The target is acylphosphatase from Rhizobiaceae.

Target sequence: MTAKADQMTVGFTFSGRLEPQGFVAFAEHRAARLSLGLTIASCDRDRCRLTLSGPEALIDAFEMAVSLGPYDSIVLDVSRFQTDEDLPAKAAS

Starting antibody Fv, numbered sequentially along each chain: VH: QITLKESGPTLVKPTQTLTLTCTVSGFSLTNRAVHWIRQPPGKALEWLGVIEVDDIKDYNAAFMSRLTITKDNSKNQVVLTMNNMDPVDTATYYCARESFTVAGLNYWGQGTLVTVSS VL: DIQMTQSPSSLSASVGDRVTITCKASQDIIKLVAWYQQKPGKAPKLLIYDASTRATGVPDRFSGSGYGTDFTFTISSLQPEDIATYFCQQYLSSEYTFGQGTKLEIK

In silico complex, binder last:
């Protein structure tokens, strides 16, 4: 089974009281350790919007880790949303 | 196909109110935020504001006293209203949205030039 | 807000030249910067995001780099169709801000 056959892309909004630099650094480190594709759309003191690509179980693990929050951020709400665009071309179906 | 298109008057007199409409296609306003950006001739782009899917609005602090963004999800329309226009507000006005999987503003309307003069 | 200071404001170069444009952010924006190309009478086109990632369909000659406050955009070998104005943009804050632009012309 190829990793691409199990790939999904999920959007997230993390809302709360965030320290943007620490939050983005934490998210980037977590995504790298989980081998997930991460794109940050924006991150301010109230919200961080991002997308993740990879296996669903690892995306769920990322959500849990980031929802607990880096040391100086408080996450109060997490929303998911689905893509309305073509996903990256698959190497195999 | 995702598209955005700005429409409205191209000439406005000083002190009048500008109303522009962004008509979207290929996505739902219940799923994506829409931004308004303007560009005075020969100058930098200026972000004006955004209306989120849940109708939360955020405005550039420099414009917030005279700027309103609203939307009608069923008509696929986002409306910019800017009061008390001045010749310095002459600009091309764009609506835009981000890609889901790519950061930055990846979908733009063609823009509409609004001239403010007596 | 976060200011983006772009330089130079204009640039004249020959086909085949390497072109470099810089942006400096007024505070650390990590790598949350995008670069746009804008041709006369057209909306901006996204070229680079995340400081160094090319958007889909963008030719290899366009590249970007940087982290923190100092960012660079490069065209490795200038082509005639690259005549345009180029802008950086920060998106760490949802209140987006743009560089002043660099007008690129062919000698």
């Amino acid at each position: 089974m190829t990793a691409k056959a199990d790939q999904m892309t999920v959007g997230f909004t993390f809302s709360g009281r965030l320290e943007p630099q620490g939050f983005v650094a934490f998210a980037e480190h977590r995504a790298a350790r989980l081998s997930l594709g991460l794109t940050i759309a924006s991150c301010d003191r109230d919200r961080c919007r991002l997308t993740l690509s990879g296996p669903e179980a690892l995306i769920d693990a990322f959500e849990m880790a980031v929802s607990l929050g880096p040391y100086d951020s408080i996450v109060l709400d997490v929303s998911r949303f689905q893509t309305d665009e073509d996903l990256p071309a698959k190497a195999a179906s | 196909q995702i598209t955005l298109k700005e429409s409205g008057p191209t000439l406005v007199k000083p002190t009048q109110t500008l109303t522009l409409t962004c008509t979207v296609s290929g996505f739902s306003l219940t799923n994506r935020a829409v931004h308004w950006i303007r560009q005075p001739p020969g100058k930098a782009l200026e972000w004006l504001g955004v209306i989120e899917v849940d109708d939360i609005k955020d405005y550039n602090a420099a414009f917030m006293s005279r700027l309103t963004i609203t939307k009608d999800n069923s008509k696929n329309q986002v409306v910019l209203t800017m009061n008390n226009m001045d010749p310095v507000d002459t600009a091309t006005y764009y609506c835009a949205r981000e890609s889901f999987t790519v950061a930055g503003l990846n979908y733009w309307g063609q823009g509409t030039l609004v001239t403010v003069s007596s | 807000d976060i200011q983006m200071t772009q330089s130079p404001s204009s640039l004249s170069a020959s086909v085949g030249d390497r072109v470099t444009i810089t942006c400096k952010a007024s505070q650390d924006i990590i790598k949350l910067v995008a670069w746009y190309q804008q041709k006369p009478g057209k909306a901006p086109k996204l070229l680079i995001y995340d400081a160094s990632t090319r958007a889909t369909g963008v030719p290899d000659r366009f590249s970007g780099s940087g982290y923190g406050t100092d960012f660079t955009f490069t065209i490795s070998s200038l082509q005639p169709e690259d005549i345009a104005t180029y802008f950086c943009q920060q998106y760490l804050s949802s209140e987006y801000t743009f560089g002043q632009g660099t007008k690129l012309e062919i000698k």

Every structure and outcome here is a computer prediction, not a laboratory measurement.

## Mutant 1: VH E52W

We begin in CDR-H2 with VH E52W, replacing a glutamate that only grazes target R47. Predicted binding is far stronger, and this becomes the running best.

The pose shifts, and the tryptophan lies against target A41, S42 and R49. VH V53 now meets target F81, while VH D54 switches its salt bridge from target R47 to R49. A broad aromatic ring probably covers this strand surface better than a carboxylate can.

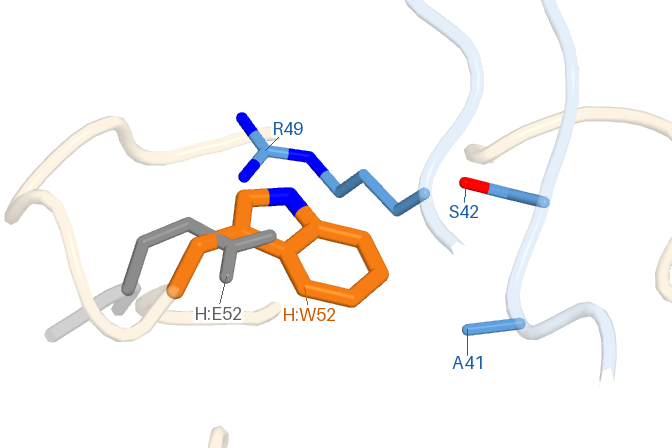
VH E52W by target A41, S42 and R49, with the old binder overlaid on the new pose: old side chain gray, new orange, target residues blue. These views use one predicted model apiece and draw its polar contacts as dashes; a bond that most other predictions lack is treated as absent in the text.

## Mutant 2: VH W52N + VH T101L + VL L32D

Here the new tryptophan changes along with VH T101, which brushes target T39, and VL L32, which rests on target V24 and I40. The combination is predicted to be severely damaging.

No reliable pose emerges. Making two hydrophobic contact residues polar is a plausible cause, though their effects cannot be separated.

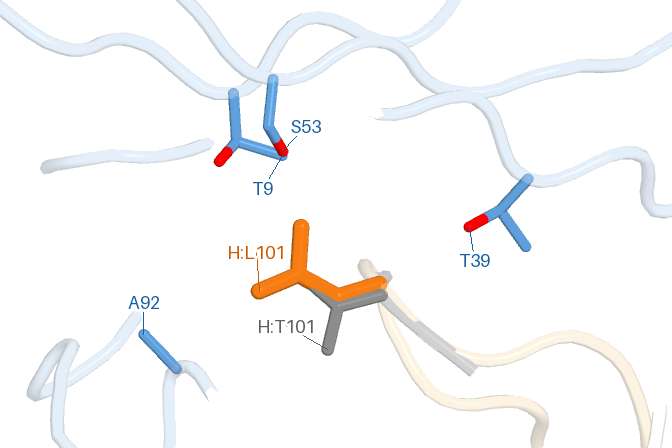
VH T101L, overlaid on the earlier pose near target T9, T39 and S53.

## Mutant 3: VH R32H + VH D54Y + VL D28I

In the running best, VH R32 skims target T83, VH D54 pairs with target R49, and VL D28 makes a backbone hydrogen bond to target Q21. With all three replaced, predicted binding is much weaker.

The antibody cannot be placed with confidence. Losing the acid opposite target R49 may contribute.

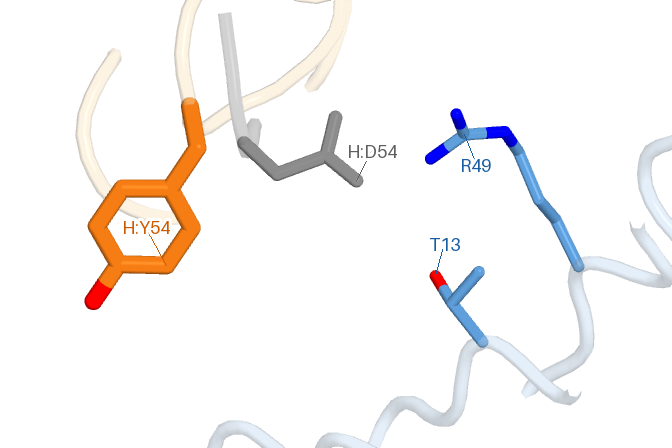
VH D54Y, overlaid on the earlier pose beside target T13 and R49.

## Mutant 4: VH S99G + VH F100V + VH N106D

Now we turn to CDR-H3. VH F100 lies across target T9, T51, T83 and L87, VH S99 just reaches target T39, and VH N106 has no lasting contact. The set is predicted to be advantageous, and all three substitutions join the running best.

The valine keeps a backbone hydrogen bond to target T39 and sits against T51 and E85. Neither of the other new residues holds a contact, but VH R32 gains a salt bridge to target D84. A less bulky CDR-H3 may let that target loop settle closer.

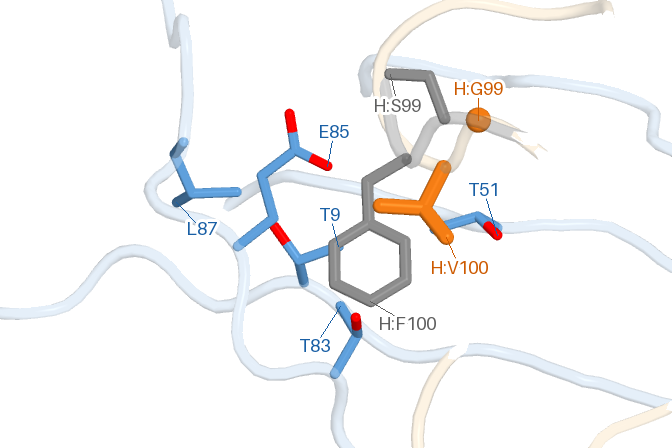
VH F100V + VH S99G near target T9, T51, T83, E85 and L87.

## Mutant 5: VL Y96T

This substitution removes a CDR-L3 tyrosine that hydrogen-bonds to the backbone of target A41. Predicted binding is essentially unchanged, and the running best keeps its tyrosine.

The threonine makes no stable contact, and the salt bridge from VH R32 to target D84 drops out. VH T101 gains a backbone hydrogen bond to target T39, which may compensate. The tyrosine's bond appears dispensable.

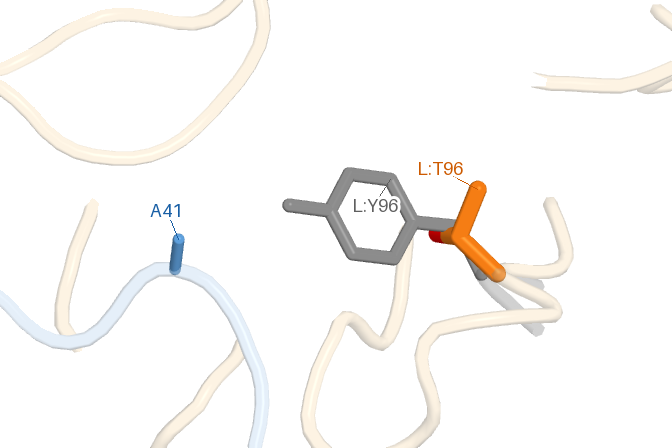
VL Y96T beside target A41.

## Mutant 6: VH D54E + VL D28E + VL Y96K

Two aspartates grow longer: VH D54, the partner of target R49, and VL D28, on target Q21. Lysine replaces the tyrosine bonded to target A41. Predicted binding is weaker, so we keep none of these.

The links to target R49 and A41 survive, but VL E28 scarcely reaches target Q21, and CDR-H1 loses contacts with target D84. Preserving charge seems insufficient when the geometry changes.

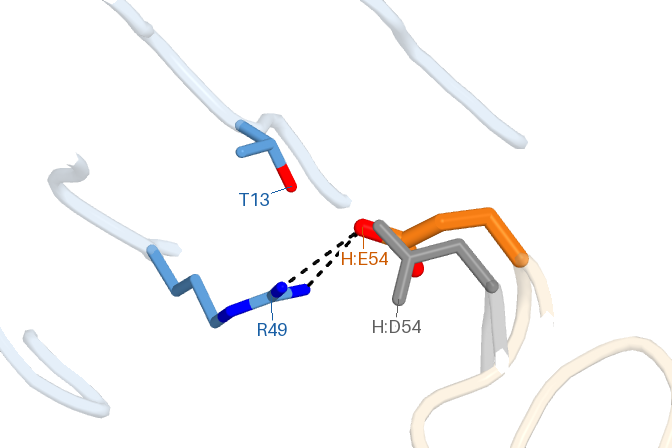
VH D54E with target T13 and R49.

## Mutant 7: VH R32N + VH T101Y + VL S93Q

VH R32 forms salt bridges with target D84 and E85, and VH T101 hydrogen-bonds to that same glutamate. VL S93 lightly touches target S42 and D44. Replacing them weakens predicted binding sharply.

There is no dependable pose to inspect. A likely difficulty is that two partners of the target's acidic loop change at once.

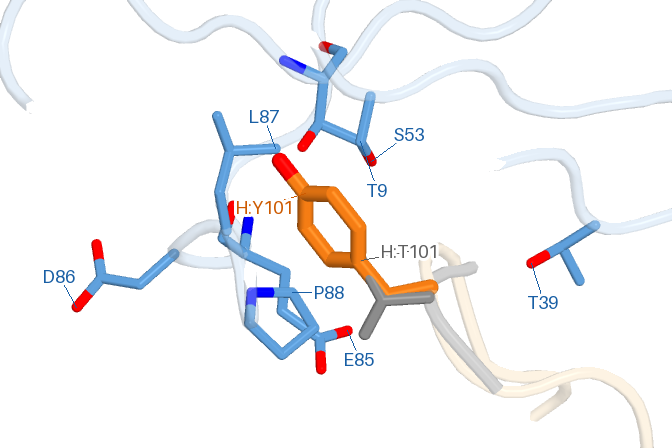
VH T101Y, overlaid on the earlier pose among target T9, T39, S53 and E85 to P88.

## Mutant 8: VH D54Q + VL D28N + VL S93Y

The aspartates facing target R49 and Q21 become neutral amides, and the serine near target S42 and D44 becomes aromatic. The prediction is for far weaker binding.

In a shifted pose, VL N28 still holds target Q21 and VL Y93 reaches target P20. However, VH Q54 disengages, and CDR-H1 loses contacts with target T83 and D84. VH E98 takes over the salt bridge to target R49, apparently without making up for these losses.

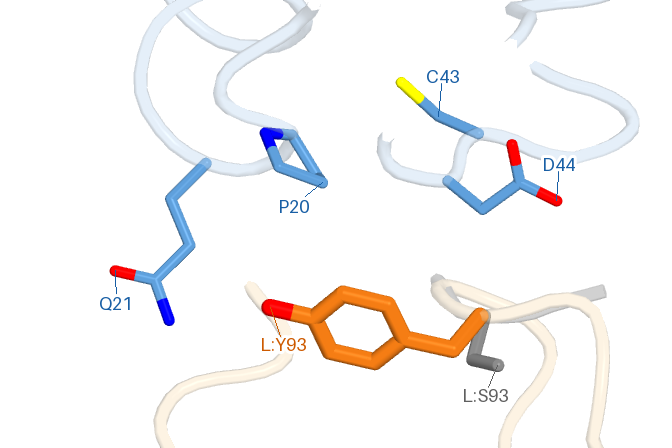
VL S93Y near target P20, Q21, C43 and D44.

## Mutant 9: VH S28F + VH T30V + VL L92Y

In CDR-H1, VH S28 makes a backbone hydrogen bond to target D84, and VH T30 grazes target F81. VL L92 leans on target Q21 and pairs backbone to backbone with target C43. This mutant is predicted to be damaging.

The tyrosine keeps that pairing, touches target P20 and bonds to the backbone of Q21. Both new VH residues lose touch with the target, which may outweigh those gains.

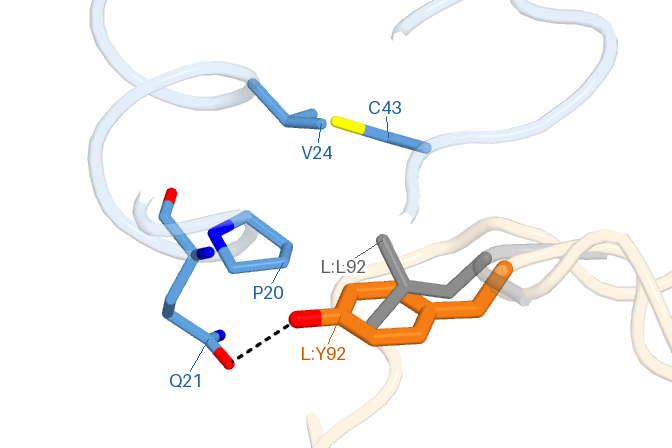
VL L92Y with target P20, Q21, V24 and C43.

## Mutant 10: VH R32E + VL L32S + VL L92N

We reverse the charge facing target D84 and E85. Two leucines also turn polar: VL L32, on target V24 and I40, and VL L92, at target Q21 and C43. Predicted binding falls far below the running best.

The pose is uncertain, but repulsion from the acidic loop and lost hydrophobic contact are both reasonable suspects.

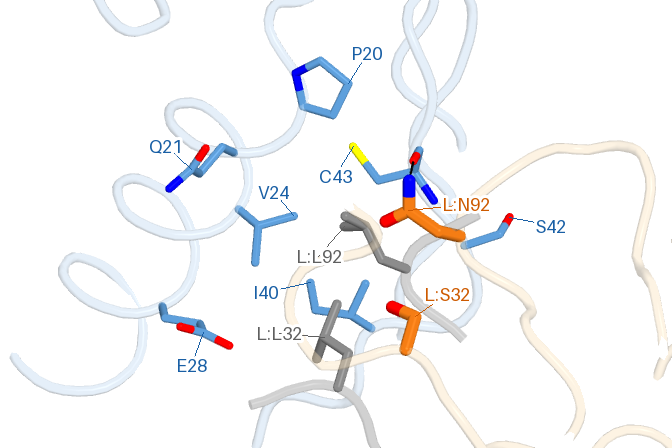
VL L92N + VL L32S near target Q21, V24, I40 and C43.

## Mutant 11: VH N31L + VL I30L + VL K31N

VH N31 rests against target T83 and D84. On the target helix, VL I30 meets Q21 and V24, and VL K31 forms a salt bridge with E28. Predicted binding is stronger, and we carry all three substitutions forward.

VH L31 extends its contact to target Q82, and VL L30 adds target A25, while VL N31 gives up the salt bridge. Broader packing plausibly outweighs that ion pair, although no single substitution can take the credit.

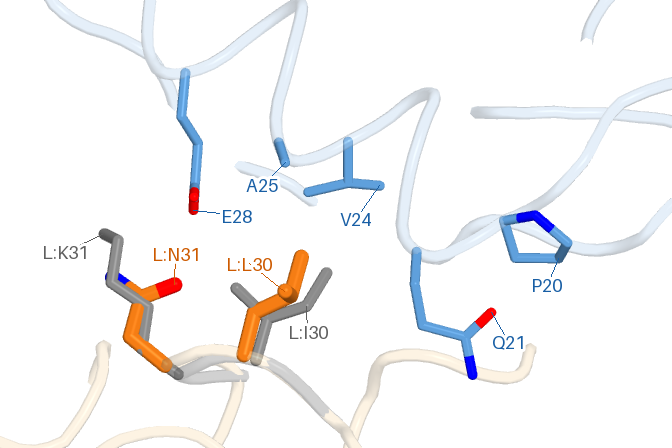
VL I30L + VL K31N along target P20, Q21, V24, A25 and E28.

## Mutant 12: VH R32Y

This time the arginine changes alone. It lies against target D84 and pairs with the charges of both D84 and E85. Tyrosine is predicted to be highly damaging.

No convincing complex results. The acidic loop seems to need a long, positively charged partner, a role that a rigid, neutral ring would fill poorly.

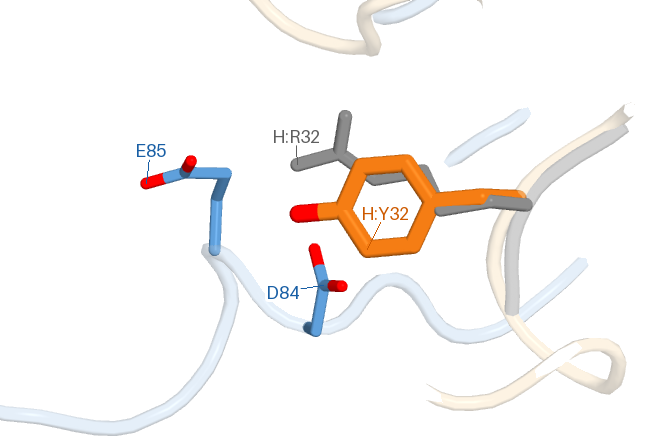
VH R32Y, overlaid on the earlier pose beside target D84 and E85.

## Mutant 13: VH R32N + VH W52Y + VL Y91H

The same arginine changes together with VH W52, on target A41 and R49, and VL Y91, which skims target I40 to S42. Predicted binding is weaker, and the running best stands.

VH N32 lets go of the acidic loop, and VH Y52 retains target R49 but not A41. VL H91 gains a hydrogen bond to the backbone of target I40, probably too little to repay the lost charge and ring area.

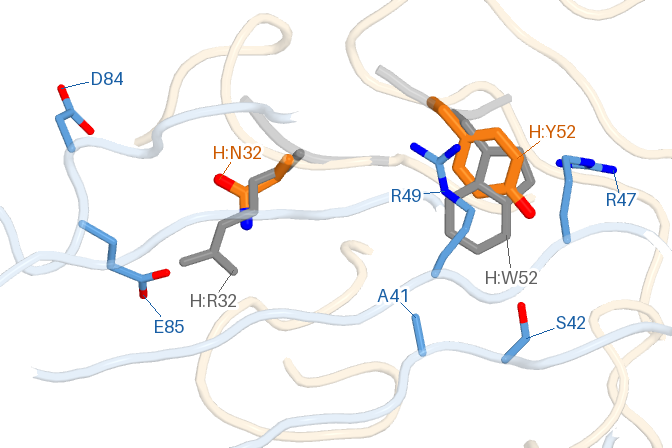
VH W52Y + VH R32N with target A41, R49, D84 and E85.

## Mutant 14: VH T101N + VH A103T + VL L92M

VH T101 sits against target E85, VH A103 brushes target T39 and I40, and VL L92 contacts target P20, Q21 and C43. Together, the substitutions are predicted to be damaging.

Yet VH N101 keeps its contact, VH T103 settles on target T39, and VL M92 adds target V24. The contacts do not explain this result.

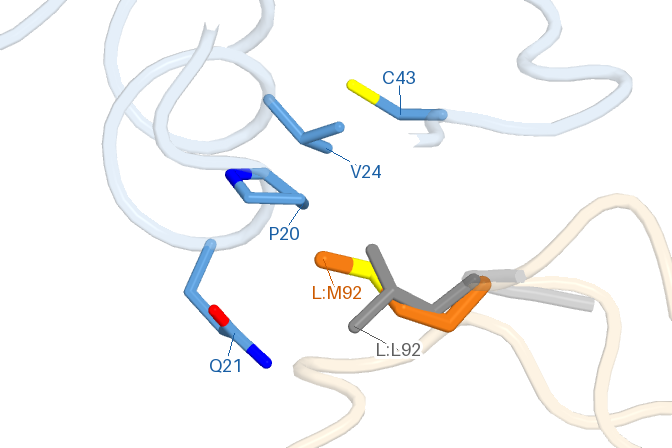
VL L92M beside target P20, Q21, V24 and C43.

## Mutant 15: VH L31N + VH D54E + VH V100A

Each VH CDR changes here. VH L31 covers target Q82 to D84, VH D54 engages target R49 and F81, and VH V100 meets target T39, T51 and T83. Predicted binding is much weaker.

No trustworthy pose is found. Trimming two hydrophobic contacts while lengthening the acid may loosen several parts of the interface together.

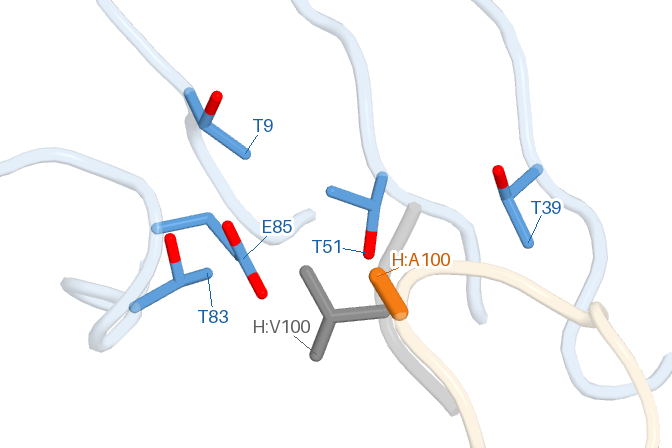
VH V100A, overlaid on the earlier pose near target T39, T51 and T83.

## Mutant 16: VH W52E + VH V100F + VL N31K

Three positions return to their starting residues. We replace the tryptophan on target A41 and R49, the valine on target T51 and T83, and the asparagine just touching target E28. The predicted damage is large.

VH E52 forms salt bridges with target R47 and R49, and VH F100 spreads over target T9, G11, T51 and F81. But VL K31 does not recover its salt bridge, and CDR-H1 loses contacts with target D84. As mutant 1 suggests, charge at VH 52 seems a poor substitute for the large ring.

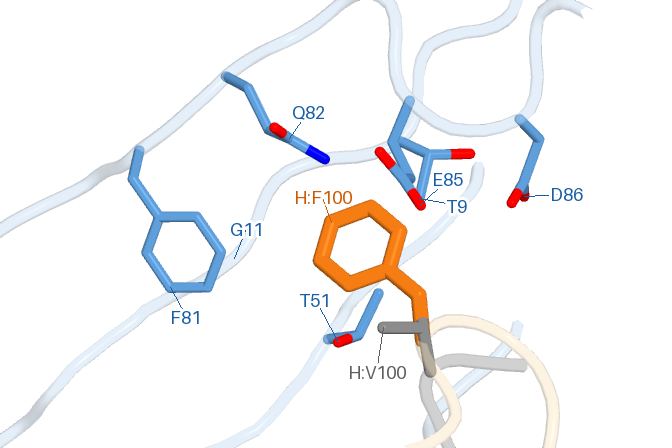
VH V100F among target T9, G11, T51 and F81.

## Mutant 17: VH F27L + VH W52L + VH D54R

VH F27 only grazes target D84, whereas VH W52 and VH D54 both engage target R49, also touching target A41 and F81 respectively. This mutant is predicted to bind far more weakly.

Its placement is unresolved. The new arginine would face target R49, so repulsion may compound the loss of aromatic surface.

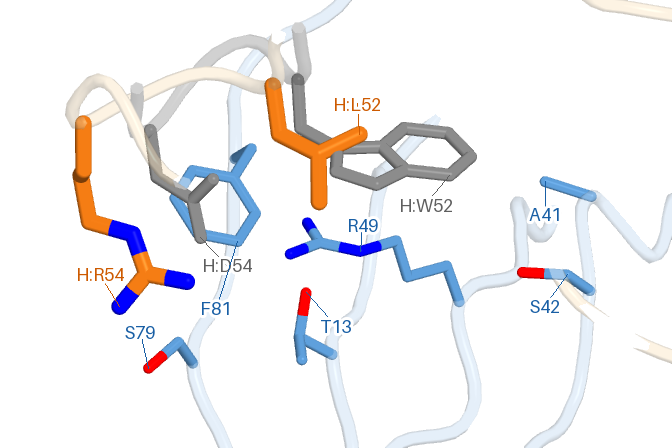
VH D54R + VH W52L, overlaid on the earlier pose near target A41, S42, R49 and F81.

## What the predictions favor

The overall best is mutant 11, with predicted binding far stronger than the start and a confidently modelled interface. It carries VH N31L + E52W + S99G + F100V + N106D and VL I30L + K31N.

Its sequence: VH: QITLKESGPTLVKPTQTLTLTCTVSGFSLTLRAVHWIRQPPGKALEWLGVIWVDDIKDYNAAFMSRLTITKDNSKNQVVLTMNNMDPVDTATYYCAREGVTVAGLDYWGQGTLVTVSS VL: DIQMTQSPSSLSASVGDRVTITCKASQDILNLVAWYQQKPGKAPKLLIYDASTRATGVPDRFSGSGYGTDFTFTISSLQPEDIATYFCQQYLSSEYTFGQGTKLEIK

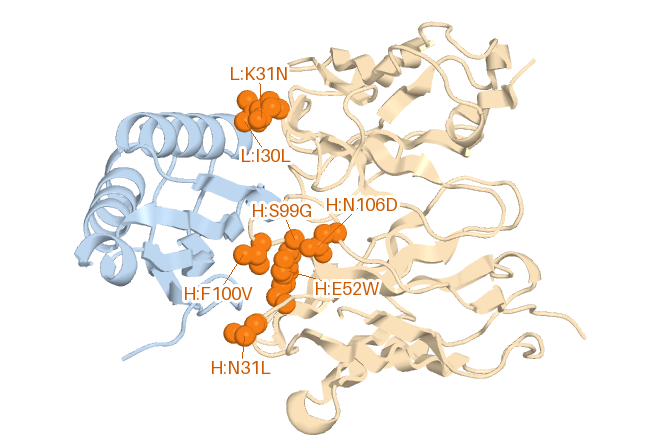
The whole final complex, with the target pale blue, the binder pale orange and side chains that differ from the start as orange spheres.

The clearest preferences come from single substitutions. The predictions favor tryptophan at VH 52, covering target A41 and R49, and arginine at VH 32, facing target D84 and E85. Tyrosine at VL 96 matters less, since threonine is tolerated.

The remaining advice rests on combined substitutions and is less certain. In VH, the predictions favor a short acid at 54 for target R49, a compact valine at 100 against target T51, and leucine at 31 along target Q82 to D84. In VL, they favor leucines at 30, 32 and 92, against the target helix and neighboring I40.

They argue against removing or reversing the charges at VH 32 and 54, shrinking the ring at VH 52, and making the contact leucines polar. Extra contacts alone do not ensure stronger predicted binding: this target appears to want close hydrophobic packing with its acidic loop and R49 each held by an opposite charge.